Engineer: The target is the N-terminal domain-containing protein of the bacterial RsbT co-antagonist RsbRD: MAAKKSASAAIPPKERERFEECVAGIRSFLELWTQFYWAFRHAFLGEPVTSQSEYQFLQMKSEVARRHQFLFEQLGDLYINGGLLTDLLRMIVNLEKVSKTQKDNYHKIEKFWHMVFLNLQDTLISIQFRLDQEDKQ

The starting binder is an antibody Fv: VH: QVQLQQSRAELARPGASVKMSCKASGYTSISNYIQWVKQRPGQALEWIGYIILFNGNTKNNQKFKDKATLTADKSSSTAYMQLSSLTSDDSAVYYCARGAPYFKYWGQGTTLTVSS VL: DIVLTQSPAILSVTPGDSVSLSCRASQSVYKLLHWYQQRSHESPRLLITYAAIRESGIPSRFSGNGSGTDFTLNINSVETEDFGMYFCQQGYDPLLTFGGGTKLEIK

The predicted pose of the binder on its target:
């Protein structure tokens, strides 16, 4: 065996398991996050809002909030600006209000949605990069 | 272990209808979207539409609006696609896939041959 | 509908070559673009999500980049099992669309 390894430490087994769970959590959330986007964007674009579609949307919004809170706690210091999602959810009350939103306000909603998406994607990529570097050792 | 089991190959005559199935099994935390995709031999993938198993809601590619009808049986976790007024252009492999906005789990495909 | 244009249609390479496959969208899909591999006589397999996130179990020689309208799938040091079809797919609009595909074939 060559000389001892450099000063950088390997990821401990429990921390590796945590990182893998975080990656899976972000992947699952981004799927829901995009379905959430589809629903409110189509309402803005004129798809009729029914009591059934409102019910389904509000259930999805609750699930988004719940999963995000769990993910926020799981990620800890790996996830900064977690408040962006909360800000967005306050701007999206229900489908009926989104369907009547003026164009400028809707673009603000879309901007926040993309900011949340990019923040989580960057976090995911960062964690995945650390896991990949560990595997190459 | 999510699995999608599709019904067996179909042989049909022009003008007939066929109904194929996609049974979902296994636990997953991902959505109940079942997607349908057409692929003619040596050709690209073409999105037909989806159905949400939970509530039966569908979205269809406009090209397939009068060709494909998507239904589901929630109690058996099975999605169905009926193709009507068959022509030779409908000869293809038809895949179902589970997921949105991307297709993570794919069925094995059902081959449809339409010949006179 | 959002049209995805893949190029080249056919890419002939020798194992060990590195290649880039292009997907262009007719309007911005942000990063909501996904890549699939389909080997002969197989169902498609998901490779890359959200332009750049490699799926579990996909070799590190696969990578993706891009945003907006221009996207690239990179394969560093092509292996014999990599030959087949590659498709992009946008998930930005619920009316989902695929690209026309790029066939990666042995030279």
């Amino acid at each position: 065996m060559a000389a001892k390894k450099s000063a950088s430490a390997a990821i401990p087994p429990k921390e590796r398991e945590r990182f893998e769970e975080c990656v899976a959590g972000i992947r699952s959330f981004l799927e829901l996050w995009t379905q959430f986007y589809w629903a409110f964007r189509h309402a803005f674009l004129g798809e009729p809002v029914t009591s059934q579609s409102e019910y389904q949307f509000l259930q999805m919004k609750s699930e988004v909030a719940r999963r995000h809170q769990f993910l926020f706690e799981q990620l800890g210091d790996l996830y900064i600006n977690g408040g962006l999602l909360t800000d967005l959810l306050r701007m999206i009350v229900n489908l009926e209000k989104v369907s009547k939103t003026q164009k400028d306000n809707y673009h603000k909603i879309e901007k926040f949605w993309h900011m949340v998406f990019l923040n989580l994607q960057d976090t995911l990529i960062s964690i995945q990069f650390r896991l990949d570097q560990e595997d190459k050792q | 272990q999510v699995q999608l089991q599709q019904s067996r190959a179909e042989l049909a005559r022009p003008g007939a209808s066929v109904k194929m199935s996609c049974k979902a099994s296994g636990y997953t935390s991902i959505s109940n979207y079942i997607q349908w995709v057409k692929q003619r031999p040596g050709q690209a993938l073409e999105w037909i539409g989806y159905i949400i198993l939970f509530n039966g809601n569908t979205k269809n590619n406009q090209k397939f609006k009068d060709k494909a009808t998507l239904t589901a049986d929630k109690s058996s976790s099975t999605a169905y696609m009926q193709l009507s007024s068959l022509t030779s252009d409908d000869s293809a492999v038809y895949y179902c896939a589970r997921g949105a906005p991307y297709f993570k789990y794919w069925g094995q495909g059902t081959t449809l041959t339409v010949s006179s | 509908d959002i049209v995805l244009t893949q190029s080249p249609a056919i890419l002939s390479v020798t194992p060990g070559d590195s290649v880039s496959l292009s997907c262009r969208a007719s309007q911005s899909v942000y990063k909501l673009l996904h890549w699939y591999q389909q080997r002969s006589h197989e169902s498609p397999r998901l490779l890359i999500t959200y332009a750049a996130i490699r799926e579990s179990g996909i070799p590190s020689r696969f990578s993706g980049n891009g945003s907006g309208t221009d996207f690239t799938l990179n394969i560093n040091s092509v292996e014999t099992e990599d030959f087949g079809m590659y498709f992009c797919q946008q998930g930005y609009d619920p009316l989902l669309t695929f690209g026309g595909g790029t066939k990666l074939e042995i030279k």

Where does it sit?

Analyst: On a mostly helical surface. Target Trp38 lies among the CDR3 loops of the heavy chain (HC) and light chain (LC), while the LC also covers target Phe117 and Gln121 and pairs with the charges of target Arg27, Arg41 and Asp132. Numbering is sequential along each chain. All structures and binding effects here are computed, not measured.

Engineer: Does phenylalanine in place of HC Ser29, a CDR1 residue with no stable target contact, help or hurt?

Analyst: Neither, by prediction, so the parent sequence stays. The ring finds no lasting partner. Elsewhere, HC Tyr33 meets target Trp38 and HC Phe54 meets target Gln56, which loses its hydrogen bond from HC Asn57.

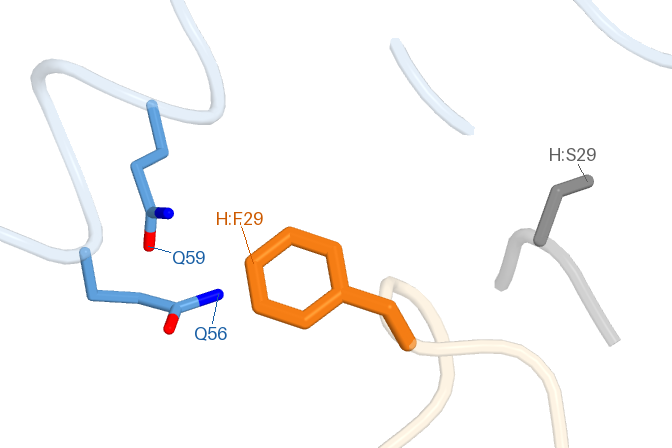
Phenylalanine (orange) in place of HC Ser29 (gray, overlaid on the new pose), with target Gln56 and Gln59 (blue). Dashes in these pictures mark polar contacts in a single prediction; some don't hold up in repeat predictions, and the text doesn't count them.

Engineer: HC Asn57, in CDR2, hydrogen-bonds to target Gln56. With aspartate in its place, is binding tighter, looser or the same?

Analyst: About the same in the prediction, and the change is dropped. Aspartate only grazes Gln56, while HC Tyr33 and Lys59 gain contact with target Trp38 and His42, respectively. The hydrogen bond seems dispensable.

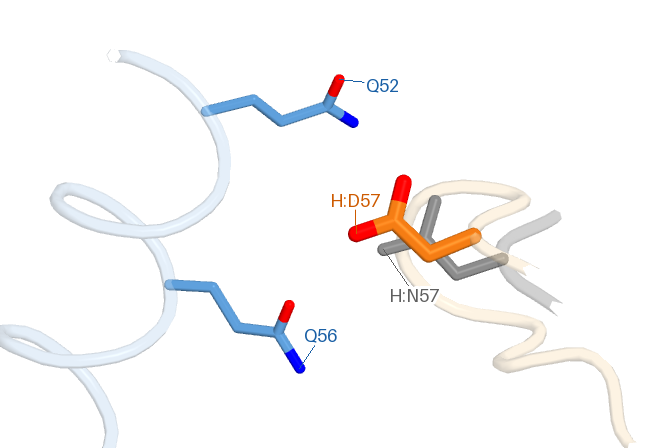
Aspartate in place of HC Asn57, with target Gln52 and Gln56.

Engineer: Evaluate glutamine in place of LC Leu32, which rests against target Trp113 and Phe117 from CDR1.

Analyst: No discernible effect on predicted affinity, so leucine stays. Glutamine keeps Phe117 but loses Trp113. New contacts, HC Tyr33 with target Trp38 and HC Asn55 with target Gln56, may compensate.

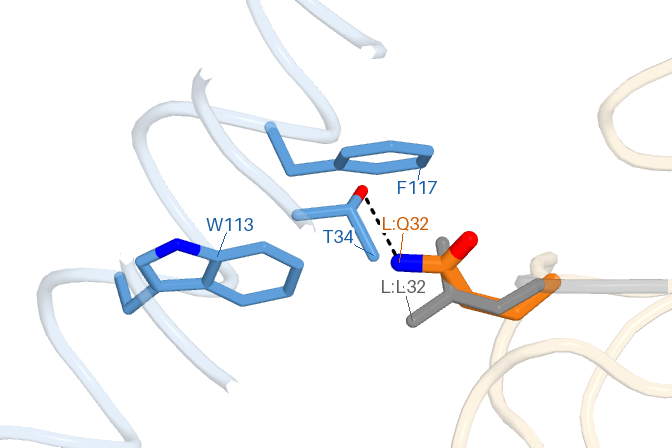
Glutamine in place of LC Leu32, with target Thr34, Trp113 and Phe117.

Engineer: What does phenylalanine in place of LC Gly91 do? That CDR3 glycine's backbone hydrogen-bonds to target Trp38.

Analyst: It greatly loosens the modelled interaction, leaving no reliable placement for the antibody. There is probably no room for a ring where the backbone comes so close to Trp38.

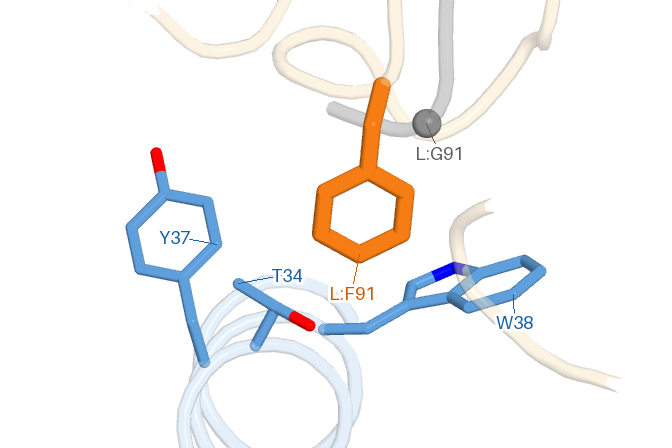
Phenylalanine in place of LC Gly91, with target Thr34, Tyr37 and Trp38.

Engineer: HC Pro101, in CDR3, nestles against target Glu31, Thr34 and Trp38. Does phenylalanine in its place help or hurt?

Analyst: It is predicted to hurt badly, and no trustworthy complex emerges. Proline is compact and restrains the backbone, so phenylalanine may both crowd the helix and unsettle the loop.

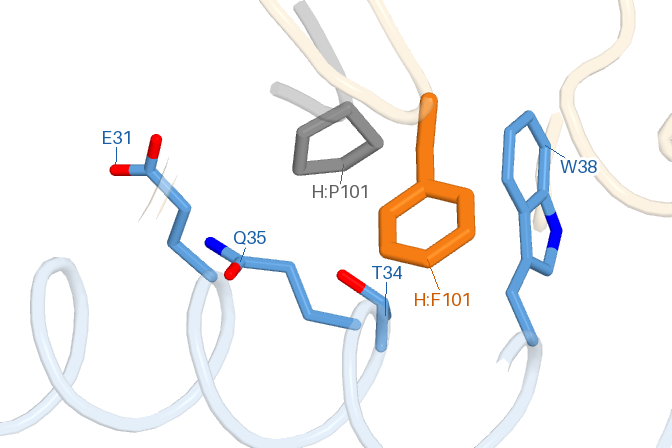
Phenylalanine in place of HC Pro101, with target Glu31, Thr34, Gln35 and Trp38.

Engineer: Give a verdict on tyrosine in place of HC Ala100 with threonine in place of LC Tyr30. The alanine touches target Trp38 and makes a backbone hydrogen bond to target Gln35; LC Tyr30 lies against target His114.

Analyst: Much looser by prediction, with the pose too uncertain to read contacts. Crowding near Trp38 is plausible, but so is lost packing at His114, and this trial cannot separate them.

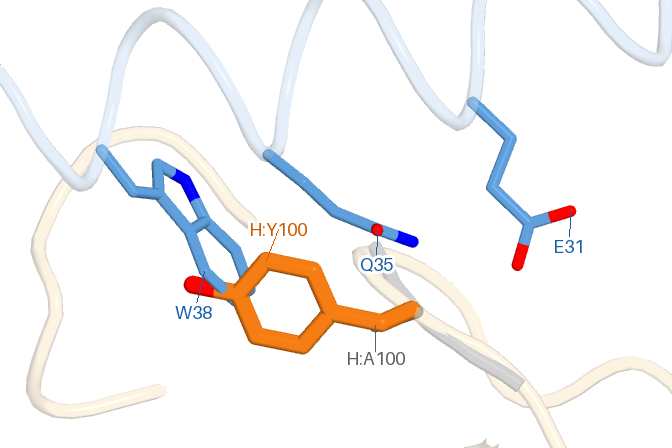
Tyrosine in place of HC Ala100, overlaid on the parent pose, with target Glu31, Gln35 and Trp38.

Engineer: Evaluate aspartate in place of HC Asn57, the partner of target Gln56, together with asparagine in place of LC Ile53, which contacts target Gln121 and Leu124 from CDR2.

Analyst: Predicted affinity increases, and both changes enter the parent sequence. LC Asn53 keeps both contacts and adds a hydrogen bond to Gln121. HC Asp57 hardly reaches Gln56, and HC Lys59 loses its salt bridge to target Glu47. Since the aspartate alone is neutral, the likelier source is Asn53, whose amide can pair with glutamine's.

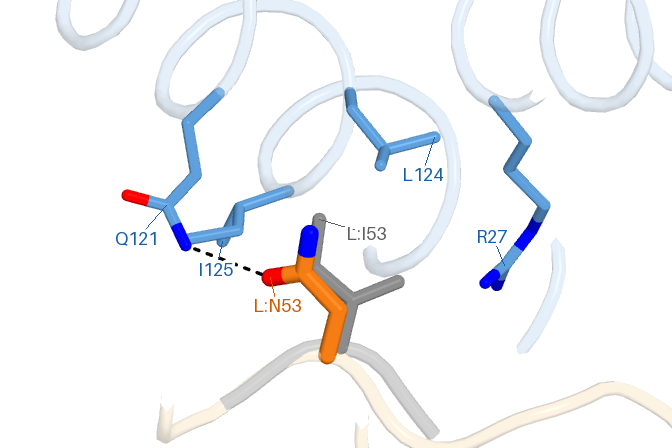
Asparagine in place of LC Ile53, with target Arg27, Gln121, Leu124 and Ile125.

Engineer: What happens with tyrosine in place of HC Lys104 and tryptophan in place of LC Arg54? The CDR3 lysine brushes target Glu31. The CDR2 arginine forms a salt bridge with target Asp132 and a backbone hydrogen bond to target Arg27.

Analyst: The computed interaction loosens sharply, with no dependable pose. Tryptophan cannot replace the charge facing Asp132, which may explain it, though the HC change could contribute.

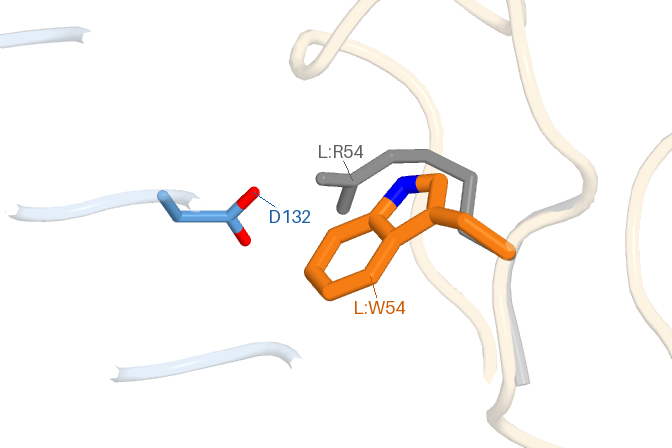
Tryptophan in place of LC Arg54, overlaid on the parent pose, with target Asp132.

Engineer: Do glycine in place of LC Asn53 and lysine in place of LC Tyr92 help or hurt? Asn53 engages target Gln121 and Leu124. Tyr92, in CDR3, lies against target Tyr37 and Arg41, hydrogen-bonding to Tyr37 and, through its backbone, to target Trp38.

Analyst: They hurt predicted binding severely. Glycine merely skims target Gln121 and Ile125, lysine scarcely meets Arg41, and LC Tyr50 loses a hydrogen bond to target Thr34. Both positions give up packing, and Arg41 may repel the lysine, so neither change can be singled out.

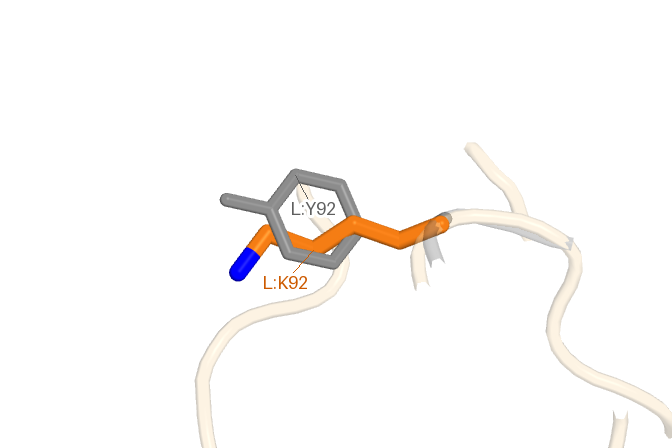
Lysine in place of LC Tyr92, with the parent overlaid on the new pose.

Engineer: Tighter, looser or the same with aspartate in place of HC Tyr33 and phenylalanine in place of LC Tyr92? The former tyrosine, in CDR1, touches target Gln35; the latter holds target Tyr37, Trp38 and Arg41.

Analyst: Far looser, as modelled, and no convincing arrangement appears. Phenylalanine lacks the hydrogen-bonding hydroxyl, while aspartate trades a packing ring for a charge. Either could be responsible.

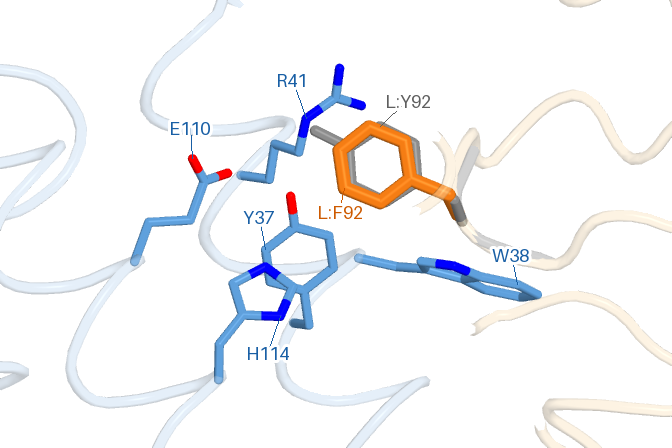
Phenylalanine in place of LC Tyr92, overlaid on the parent pose, with target Tyr37, Trp38 and Arg41.

Engineer: Evaluate isoleucine in place of LC Tyr30, beside target His114, with leucine in place of LC Asn53, the hydrogen-bond partner of target Gln121.

Analyst: Predicted affinity decreases. Isoleucine still touches His114. Leucine contacts target Gln121, Leu124 and now Ile125, but cannot make the hydrogen bond. That fits polar pairing mattering more here than extra hydrophobic contact, although the loss of the tyrosine may also count.

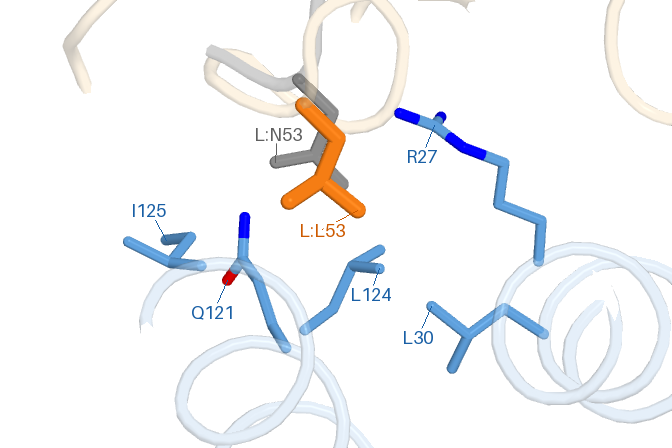
Leucine in place of LC Asn53, with target Gln121, Leu124 and Ile125.

Engineer: In the current parent sequence, HC Ser29 lightly touches target Arg67. What does phenylalanine in its place do now?

Analyst: It loosens the predicted interaction. The ring makes no stable contact, and LC Lys31 loses target Phe117, though HC Lys59 regains its salt bridge with target Glu47. A change that is neutral in one background can cost in another, perhaps by shifting the pose.

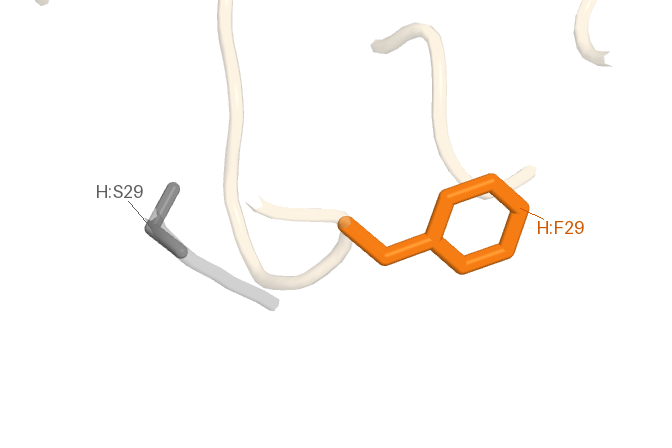
Phenylalanine in place of HC Ser29, with the parent overlaid on the new pose.

Engineer: Does glutamine in place of HC Phe54, a CDR2 residue without a consistent target contact, help or hurt?

Analyst: It helps predicted binding and joins the parent sequence. Glutamine has no consistent partner either, so the contacts do not explain the gain.

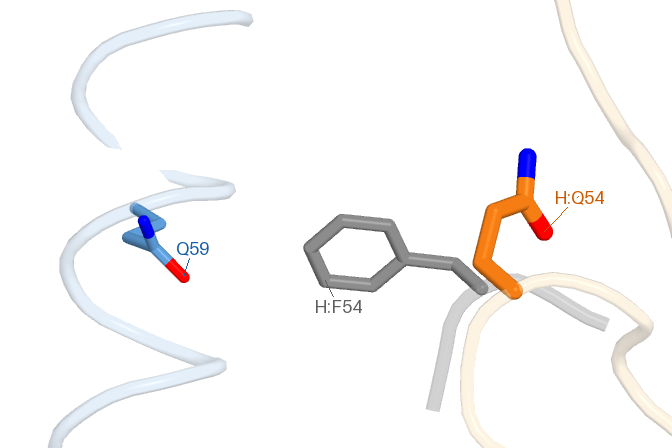
Glutamine in place of HC Phe54, with target Gln59.

Engineer: Give a verdict on tryptophan in place of LC Asp93, the CDR3 residue salt-bridged to target Arg41.

Analyst: Much looser binding is expected. Tryptophan rests against Arg41 without pairing its charge. LC Leu32 also loses target Phe117, and LC Tyr92 its backbone hydrogen bond to target Trp38. Bulk seems a poor substitute for the acid.

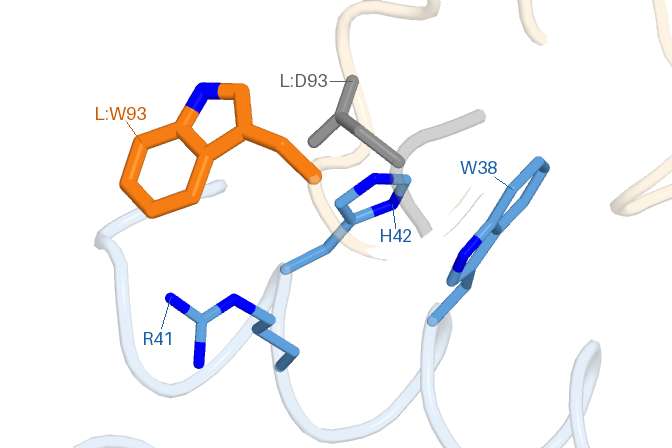
Tryptophan in place of LC Asp93, with target Trp38, Arg41 and His42.

Engineer: Which design is best overall?

Analyst: The one carrying HC Gln54, HC Asp57 and LC Asn53, predicted to bind far better than the start: VH: QVQLQQSRAELARPGASVKMSCKASGYTSISNYIQWVKQRPGQALEWIGYIILQNGDTKNNQKFKDKATLTADKSSSTAYMQLSSLTSDDSAVYYCARGAPYFKYWGQGTTLTVSS VL: DIVLTQSPAILSVTPGDSVSLSCRASQSVYKLLHWYQQRSHESPRLLITYAANRESGIPSRFSGNGSGTDFTLNINSVETEDFGMYFCQQGYDPLLTFGGGTKLEIK

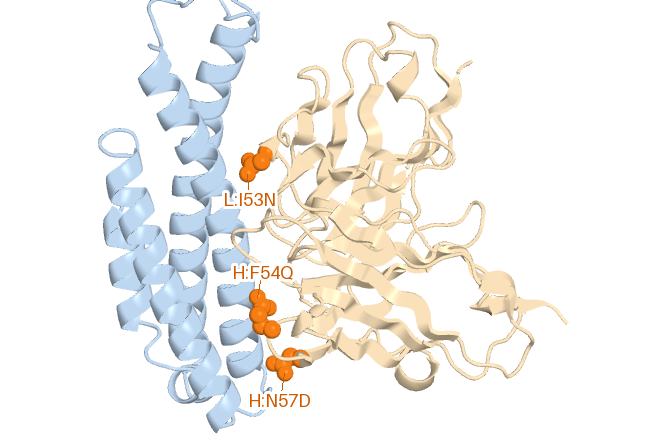
The final complex, with the target pale blue, the binder pale orange and the changed side chains as orange spheres.

Engineer: What does this target want from a binder?

Analyst: The predictions favor compact residues around target Trp38: LC Gly91, HC Pro101 and, less certainly, HC Ala100. They favor complementary charges, most clearly LC Asp93 against target Arg41, with LC Arg54 facing target Asp132 and the untested LC Glu55 facing target Arg27. LC Tyr92 and Tyr50 supply aromatic packing and hydrogen bonds, though Tyr92 changes only in paired trials and Tyr50 never does.

A small amide at LC 53 appears to suit target Gln121, and glutamine is preferred to phenylalanine at HC 54 for unclear reasons. HC 57 tolerates aspartate, and LC 32 glutamine. The predictions argue against large rings beside Trp38, against trading salt bridges for bulk, and against phenylalanine at HC 29, where it finds no partner.